The target was an NAD/NADP transhydrogenase alpha subunit-like protein from Azospirillum.

Target sequence: MKTFILSDDAMGRPSAVLPAPTTTFTIVLSPGQAKMAPVPTGARVVLFSASAPFWARIGETAAVPTADVLDGNGPEANPVARALEGASLIGLAAASACAVSLSFYR

Starting binder sequence: SNSLREKYRILKKMMAIAKKYDSKEFKKLYRQLKSLANQFEAAFKKDEGSSSPNERRMLELLFEALKRRFMKLMRKAQ

This is the structural model for those sequences.
């Protein structure tokens, strides 16, 4: 389990604005569909934004959960930002029609 | 080109080989290969054997990523 660590700017204040991403992918999911999206070479961070609720896993396939998942291996619902830590793909799934925007940073 | 269908054939061969191994790493790879095969099949249905340039690029990037992982695991298994 990794500790979440917040970062500040060089003056010790949180940054209010991120720059435009260098690469943005959009993944369109039909109801109940699961897909994998590629991670571009050199990407270290991904930001998510979507038109509907979705489920994601970094470096793994994803699925819409249909039962309780208590073993610590469940997908994340509607993550906002994640470190990629060398992953080459992102698993995505949605119960309803959903367009997921993936914005990549180095 | 029609290399997307050839990549699909290679993908199915990698799936068959990966399925023969019981390691956690090969089981994870098999799930990823199966998911990608489903994405290829969906793309073929939409375009009657043709896909949009963007969808083709996504499938090719995913194929190369998984092929690289497959080759790495096969080297370790030897």
């Amino acid at each position: 389990m990794k500790t979440f660590i917040l970062s500040d700017d060089a003056m010790g204040r949180p940054s209010a604005v991120l720059p435009a991403p260098t690469t943005t992918f959009t993944i369109v999911l039909s109801p109940g569909q699961a897909k994998m999206a590629p991670v571009p070479t050199g990407a270290r961070v991904v930001l998510f934004s979507a038109s509907a609720p979705f489920w994601a896993r970094i470096g793994e396939t994803a699925a819409v959960p249909t039962a309780d998942v208590l073993d610590g291996n469940g997908p994340e619902a509607n993550p906002v930002a994640r470190a990629l830590e060398g992953a080459s793909l992102i698993g995505l799934a949605a119960a309803s029609a959903c367009a997921v925007s993936l914005s990549f940073y180095r | 080109s029609n290399s997307l269908r050839e990549k699909y054939r290679i993908l199915k061969k990698m799936m068959a080989i990966a399925k023969k191994y019981d390691s956690k790493e090969f089981k994870k790879l098999y799930r990823q290969l199966k998911s990608l095969a489903n994405q290829f099949e969906a793309a073929f249905k939409k375009d009657e054997g043709s896909s949009s340039p963007n969808e083709r690029r996504m499938l090719e990037l995913l194929f190369e990523a998984l092929k690289r992982r497959f080759m790495k695991l096969m080297r370790k298994a030897q």

The structures and outcomes described here are a structural model's predictions, plausible but never checked by measurement.

The first candidate combined R31I, L36V, L62E and L66Y. In the binder's second helix, R31 had formed a salt bridge with target E60, and L36 had grazed target M36. In the third helix, L62 had rested against target M36, A37 and P38, while L66 had lightly touched target M36 and L89. The mutations were predicted to render the binder far less potent, and the starting design remained the current lead. The model could not place the variant reliably. Losing a salt bridge and putting a charge against a nonpolar surface could both have hurt, but the four changes could not be separated.

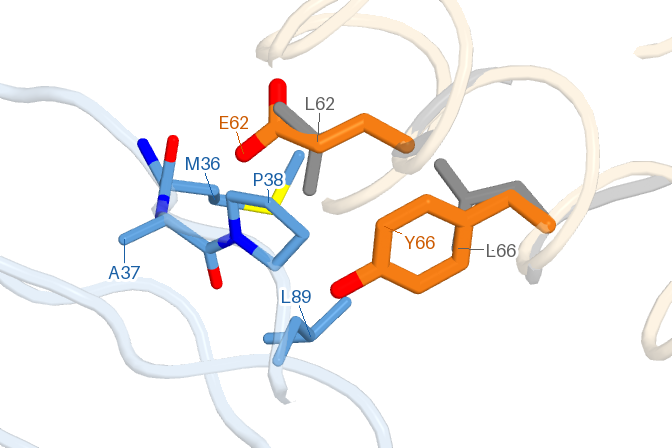
L62E and L66Y, laid onto the earlier design's pose, near target M36, A37, P38 and L89, with old side chains gray, new ones orange and target residues blue. These views use one predicted model apiece and draw its polar contacts as dashes; only those that persist from model to model count as bonds in the text.

The next candidate carried S35P and L36Q, at neighbouring positions in the second helix. Binder S35 had lain against target M36, which L36 only brushed. With the pair in place, the binder was predicted to bind far worse, and both were dropped. No dependable binding geometry emerged. Proline lacks the backbone amide hydrogen that a helix needs and may have distorted this one, though the polar glutamine could also have contributed.

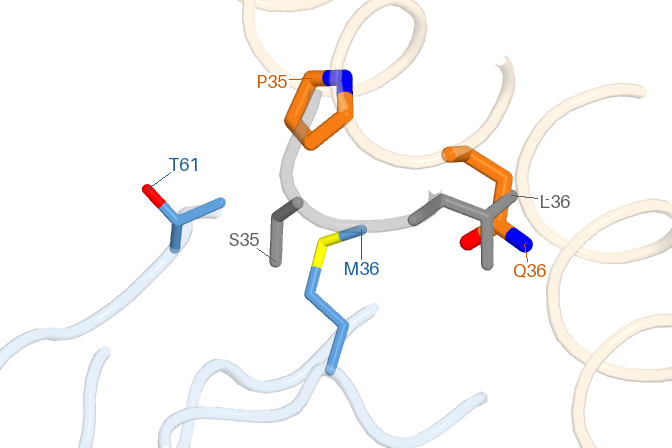
S35P and L36Q with target M36 and T61.

M58I and L62I changed the third helix, where binder M58 had contacted target P38 and L62 had covered target M36, A37 and P38. Predicted affinity went down, and the current lead was kept. The variant's position on the target was uncertain. Both sites had stayed hydrophobic, so shape was a likely factor: isoleucine branches close to the backbone and may not have reached the same surfaces. Either mutation could have been responsible.

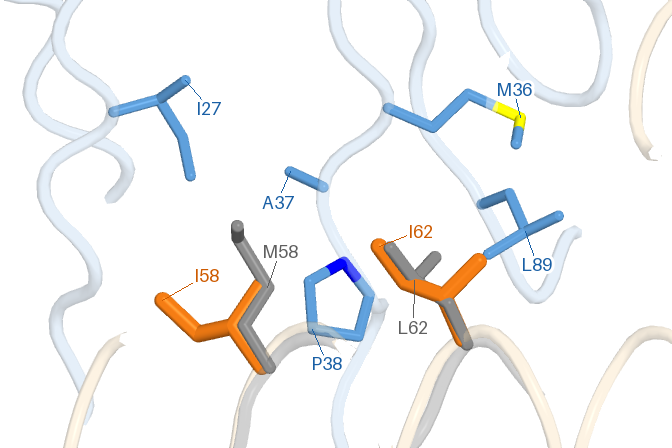
L62I and M58I with target I27, M36, A37, P38 and L89.

L62Q was then tested alone, replacing the leucine that lay across the target's M36 to P38 strand. Once glutamine was in place, the binder was expected to hold the target far more loosely, and the mutation was discarded. The model found no convincing complex. Glutamine is similar to leucine in size, but its amide gives up hydrogen bonds to water when buried, and these nonpolar side chains probably offered nothing in return.

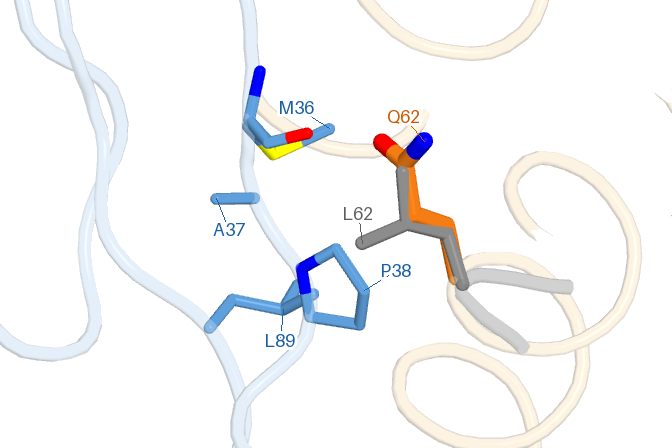
L62Q with target M36, A37, P38 and L89.

Another candidate brought together R31N, S35M, Q39Y and M58V. Binder R31 had paired with target E60, S35 had touched target M36, and M58 had met target P38. Binder Q39 had leaned on target K35 and made a hydrogen bond to the backbone of target M36. The set was predicted to render the binder far less potent and was not retained. With no trustworthy structure, the cause stayed open. Asparagine could not supply the salt bridge, tyrosine was unlikely to reproduce the backbone hydrogen bond, and valine had less reach than methionine.

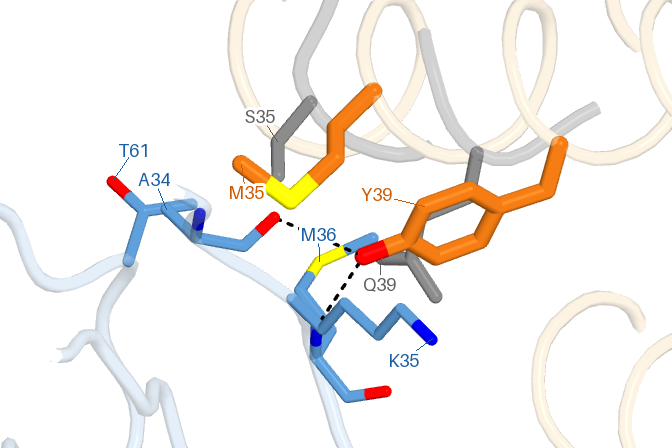
Q39Y and S35M with target A34, K35, M36 and T61.

L62E came next, this time by itself, at the binder position facing target M36, A37 and P38. With glutamate there, binding was predicted to be far worse, and the current lead stood. Again the complex could not be modelled with assurance. Burying a carboxylate without a partner is costly, and this mutation alone could have accounted for the first candidate's decline. Together with L62Q, it suggested that the site needed a nonpolar side chain.

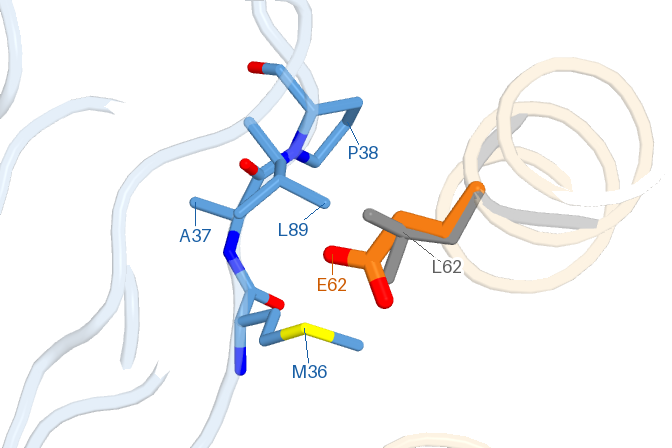
L62E, laid onto the earlier design's pose, with target M36, A37, P38 and L89.

Q32V altered a second-helix residue that had contacted target M36 and L89 and made a hydrogen bond to the backbone of target G59. Predicted affinity stayed about the same, and Q32 was retained. The valine sat against target M36, E60 and T61, and binder L66 settled onto target L89. Neither position 32 nor binder K28 now bonded to the G59 backbone. The new packing appeared roughly to offset the lost polar contacts.

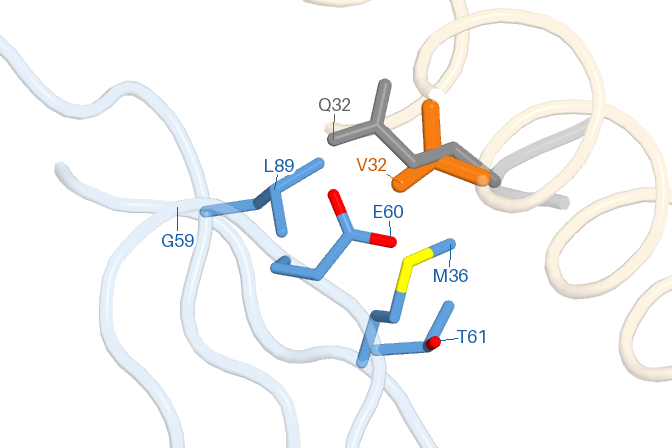
Q32V with target M36, G59, E60, T61 and L89.

L36E placed an acid where the binder's leucine had made only glancing contact with target M36. Once it was introduced, the modelled binder held the target more loosely, so leucine stayed. No reliable placement was obtained, and so small an original contact did not explain the loss. L36 may have helped hold the binder's helices together, or a charge may have been unwelcome beside the nonpolar patch.

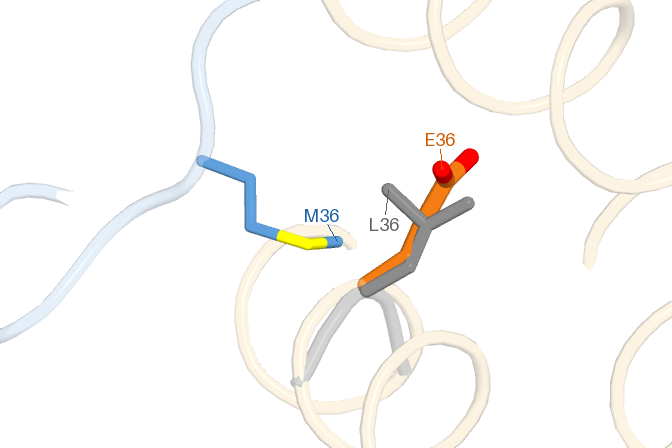
L36E with target M36.

L36Y and L62H put rings in place of two binder leucines, the first at the margin of target M36 and the second over target M36, A37 and P38. They were predicted to render the binder less potent and were set aside. The binding geometry was unresolved. Histidine's flat, polar ring probably suited position 62 poorly, in keeping with the earlier substitutions there, but its effect could not be distinguished from the tyrosine's.

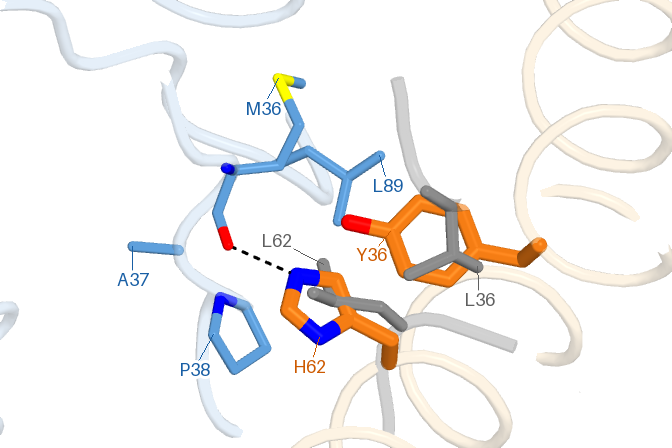
L62H and L36Y with target M36, A37, P38 and L89.

A42D, in the second helix, and R69K, in the third, changed two binder residues that had made no consistent contact with the target. With these in place, the binder was predicted to bind better, and the candidate became the current lead. D42 formed a hydrogen bond with target Q33, whose amide is a natural donor to a carboxylate, while K69 still had no lasting partner. The added bond was a reasonable explanation, although neither mutation was tested alone.

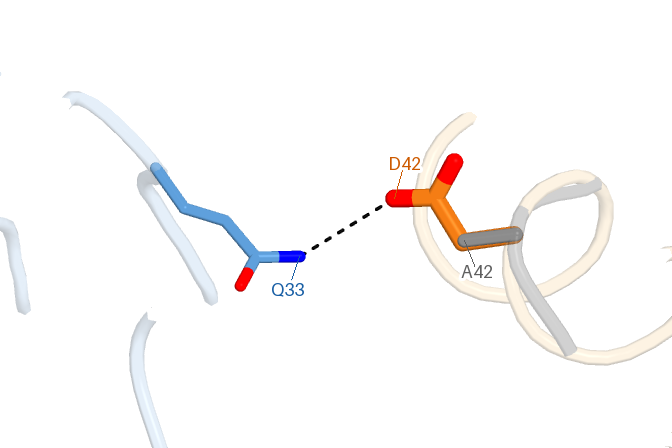
A42D with target Q33.

On this background, S35W replaced the small binder serine beside target M36 with a large aromatic residue. Predicted affinity was essentially unchanged, and the mutation was not carried forward. The tryptophan also lay against target M36. Binder L61 gained contact with target F25 and L66 with target L89, and binder R68 formed a hydrogen bond to the backbone of target V39. Meanwhile binder R31 lost its salt bridge with target E60, Q32 left target M36, and Q39 no longer leaned on target K35. The bulk seemed to have been accommodated by trading second-helix contacts for third-helix ones.

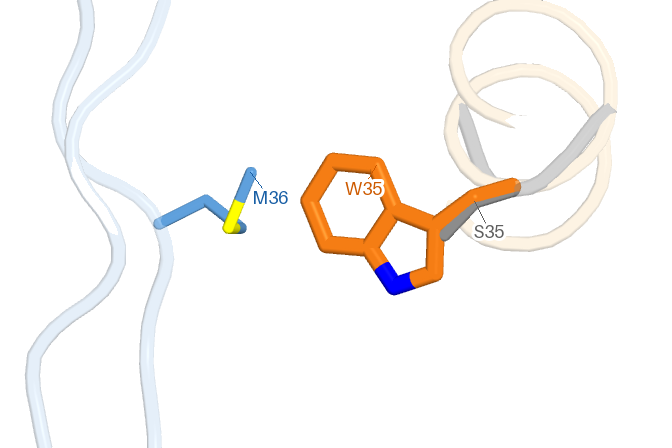
S35W, with the old binder laid onto the new pose, beside target M36.

The following candidate combined K28E, R31N, Q32R and L62Q. Binder K28 and Q32 had both made hydrogen bonds to the backbone of target G59, K28 and R31 had engaged target E60, and Q32 had touched target M36 and L89. L62 had covered the target's M36 to P38 strand. Once all four were made, the binder was expected to bind far more loosely, and the current lead was unchanged. The model gave no credible arrangement. L62Q had already been very damaging alone, so little could be concluded about the others, though E28 might have repelled target E60.

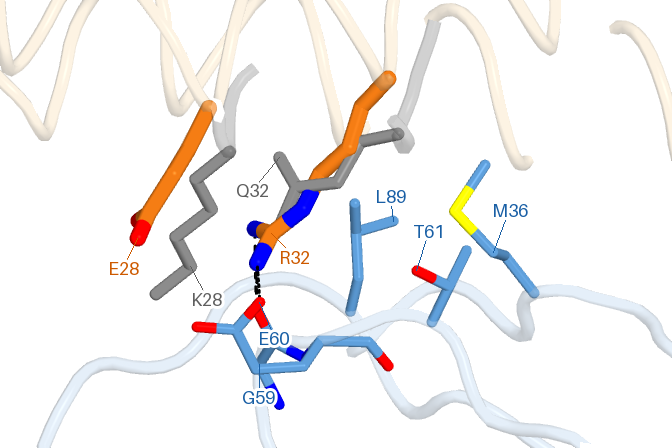
Q32R and K28E with target M36, G59, E60, T61 and L89.

A65I enlarged a third-helix residue that had only skimmed target S88. The mutation was predicted to render the binder more potent and joined the current lead. I65 reached target P38 as well as S88, and binder K69 gained a hydrogen bond to target S88. About one helical turn from L62, the isoleucine probably filled space that alanine had left empty, extending the hydrophobic cover over the proline ring.

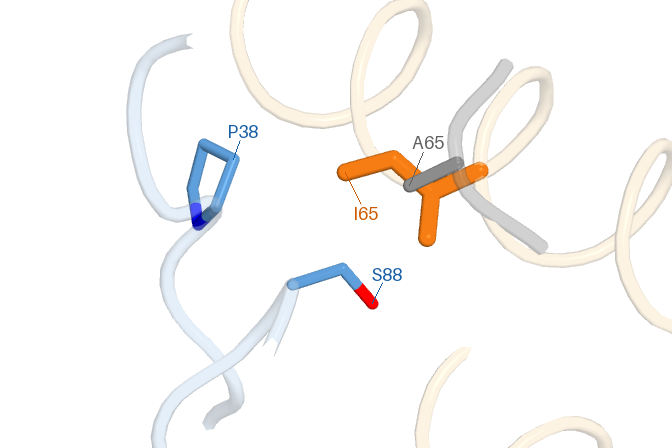
A65I with target P38 and S88.

R31K, S35V, M58F and L61Q were then made together. Binder R31 had formed the salt bridge with target E60, S35 had contacted target M36, and M58 and L61 had both met target P38. With this set in place, predicted binding was better, and all four entered the current lead. F58 spread across target F25, I27, A37 and P38, while V35 touched target K35, M36 and T61. Q61 kept the contact with target P38, but K31 gave up the salt bridge and merely brushed target T61. Binder Q32 shifted from target L89 to T61, and K69 lost its bond to target S88. Broader nonpolar packing probably outweighed these losses, although this candidate could not apportion the credit.

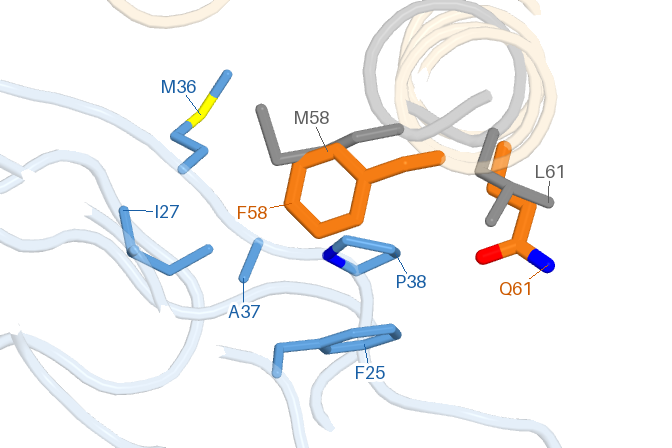
M58F and L61Q with target F25, I27, M36, A37 and P38.

F58M restored methionine where the binder's phenylalanine had spanned target F25, I27, A37 and P38. Predicted affinity fell, and F58 was kept. The methionine contacted only target P38. This single reversal showed that phenylalanine contributed in its own right, most likely because its broad ring joined the F25 and I27 surface to the patch around P38.

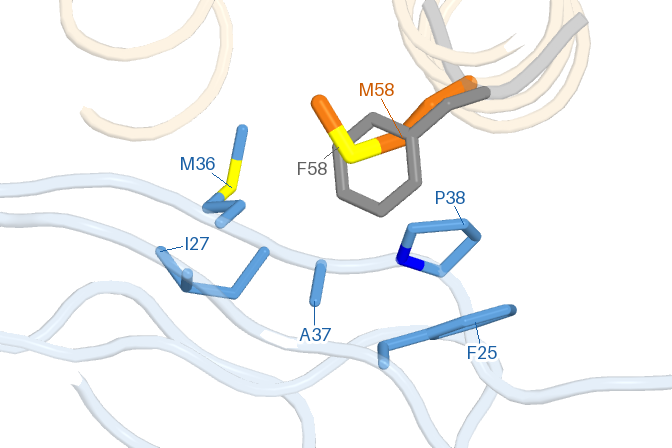
F58M with target F25, I27, M36, A37 and P38.

A further candidate carried K31R, L36R, I65P and L66I. Binder I65 had rested on target P38 and S88. The other contacts had been faint: K31 with target T61, L36 with target M36, and L66 with target M36 and L89. Once these mutations were in place, the computed binding was far looser, and none was retained. The variant could not be positioned with any certainty. Proline may have disrupted the third helix while removing the isoleucine's packing, and R36 put a charge where glutamate had been unfavorable, but no single cause was established.

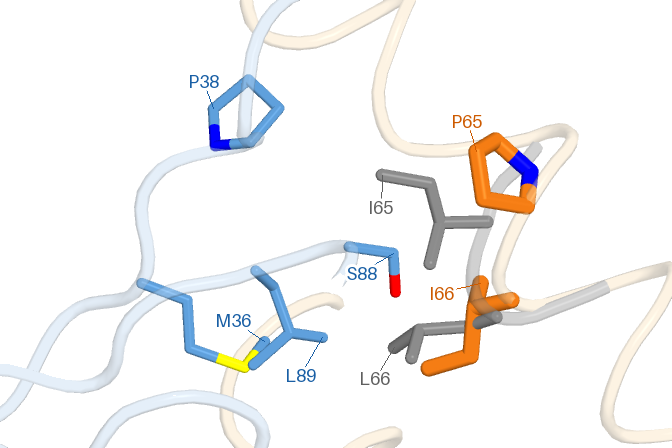
I65P and L66I, laid onto the earlier design's pose, with target M36, P38, S88 and L89.

The best design overall was therefore the current lead, carrying R31K, S35V, A42D, M58F, L61Q, A65I and R69K. It was predicted to bind far better than the starting design, and the model was confident of its interface.

Final binder sequence: SNSLREKYRILKKMMAIAKKYDSKEFKKLYKQLKVLANQFEDAFKKDEGSSSPNERRFLEQLFEILKRKFMKLMRKAQ

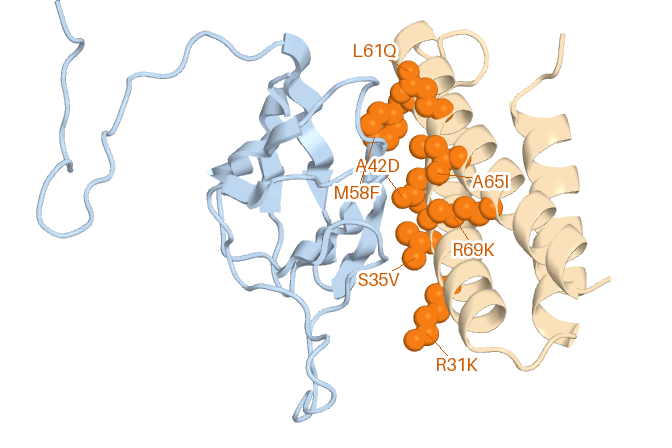
The whole final complex, with the target pale blue, the binder pale orange and side chains that differ from the start shown as orange spheres.

The predictions favored a binder that covered the target's M36 to P38 strand with well-fitted hydrophobic side chains. On the third helix, that meant leucine at 62, an aromatic ring at 58 reaching target F25 and I27, and isoleucine at 65 against target P38 and S88. On the second helix, V35 and Q32 met target M36 and T61, with some latitude in side chain at both positions. Polar contacts bordered this core in the best design: binder K28 formed a salt bridge with target E60, Q39 bonded to the backbone of target M36, and D42 bonded to target Q33. The R31 salt bridge appeared dispensable, and position 61 could carry glutamine. The predictions weighed most clearly against a polar or charged residue at binder position 62, an acid in place of L36, and a return to methionine at 58. Proline within either contacting helix also looked unfavorable, although it was only ever tested alongside other mutations.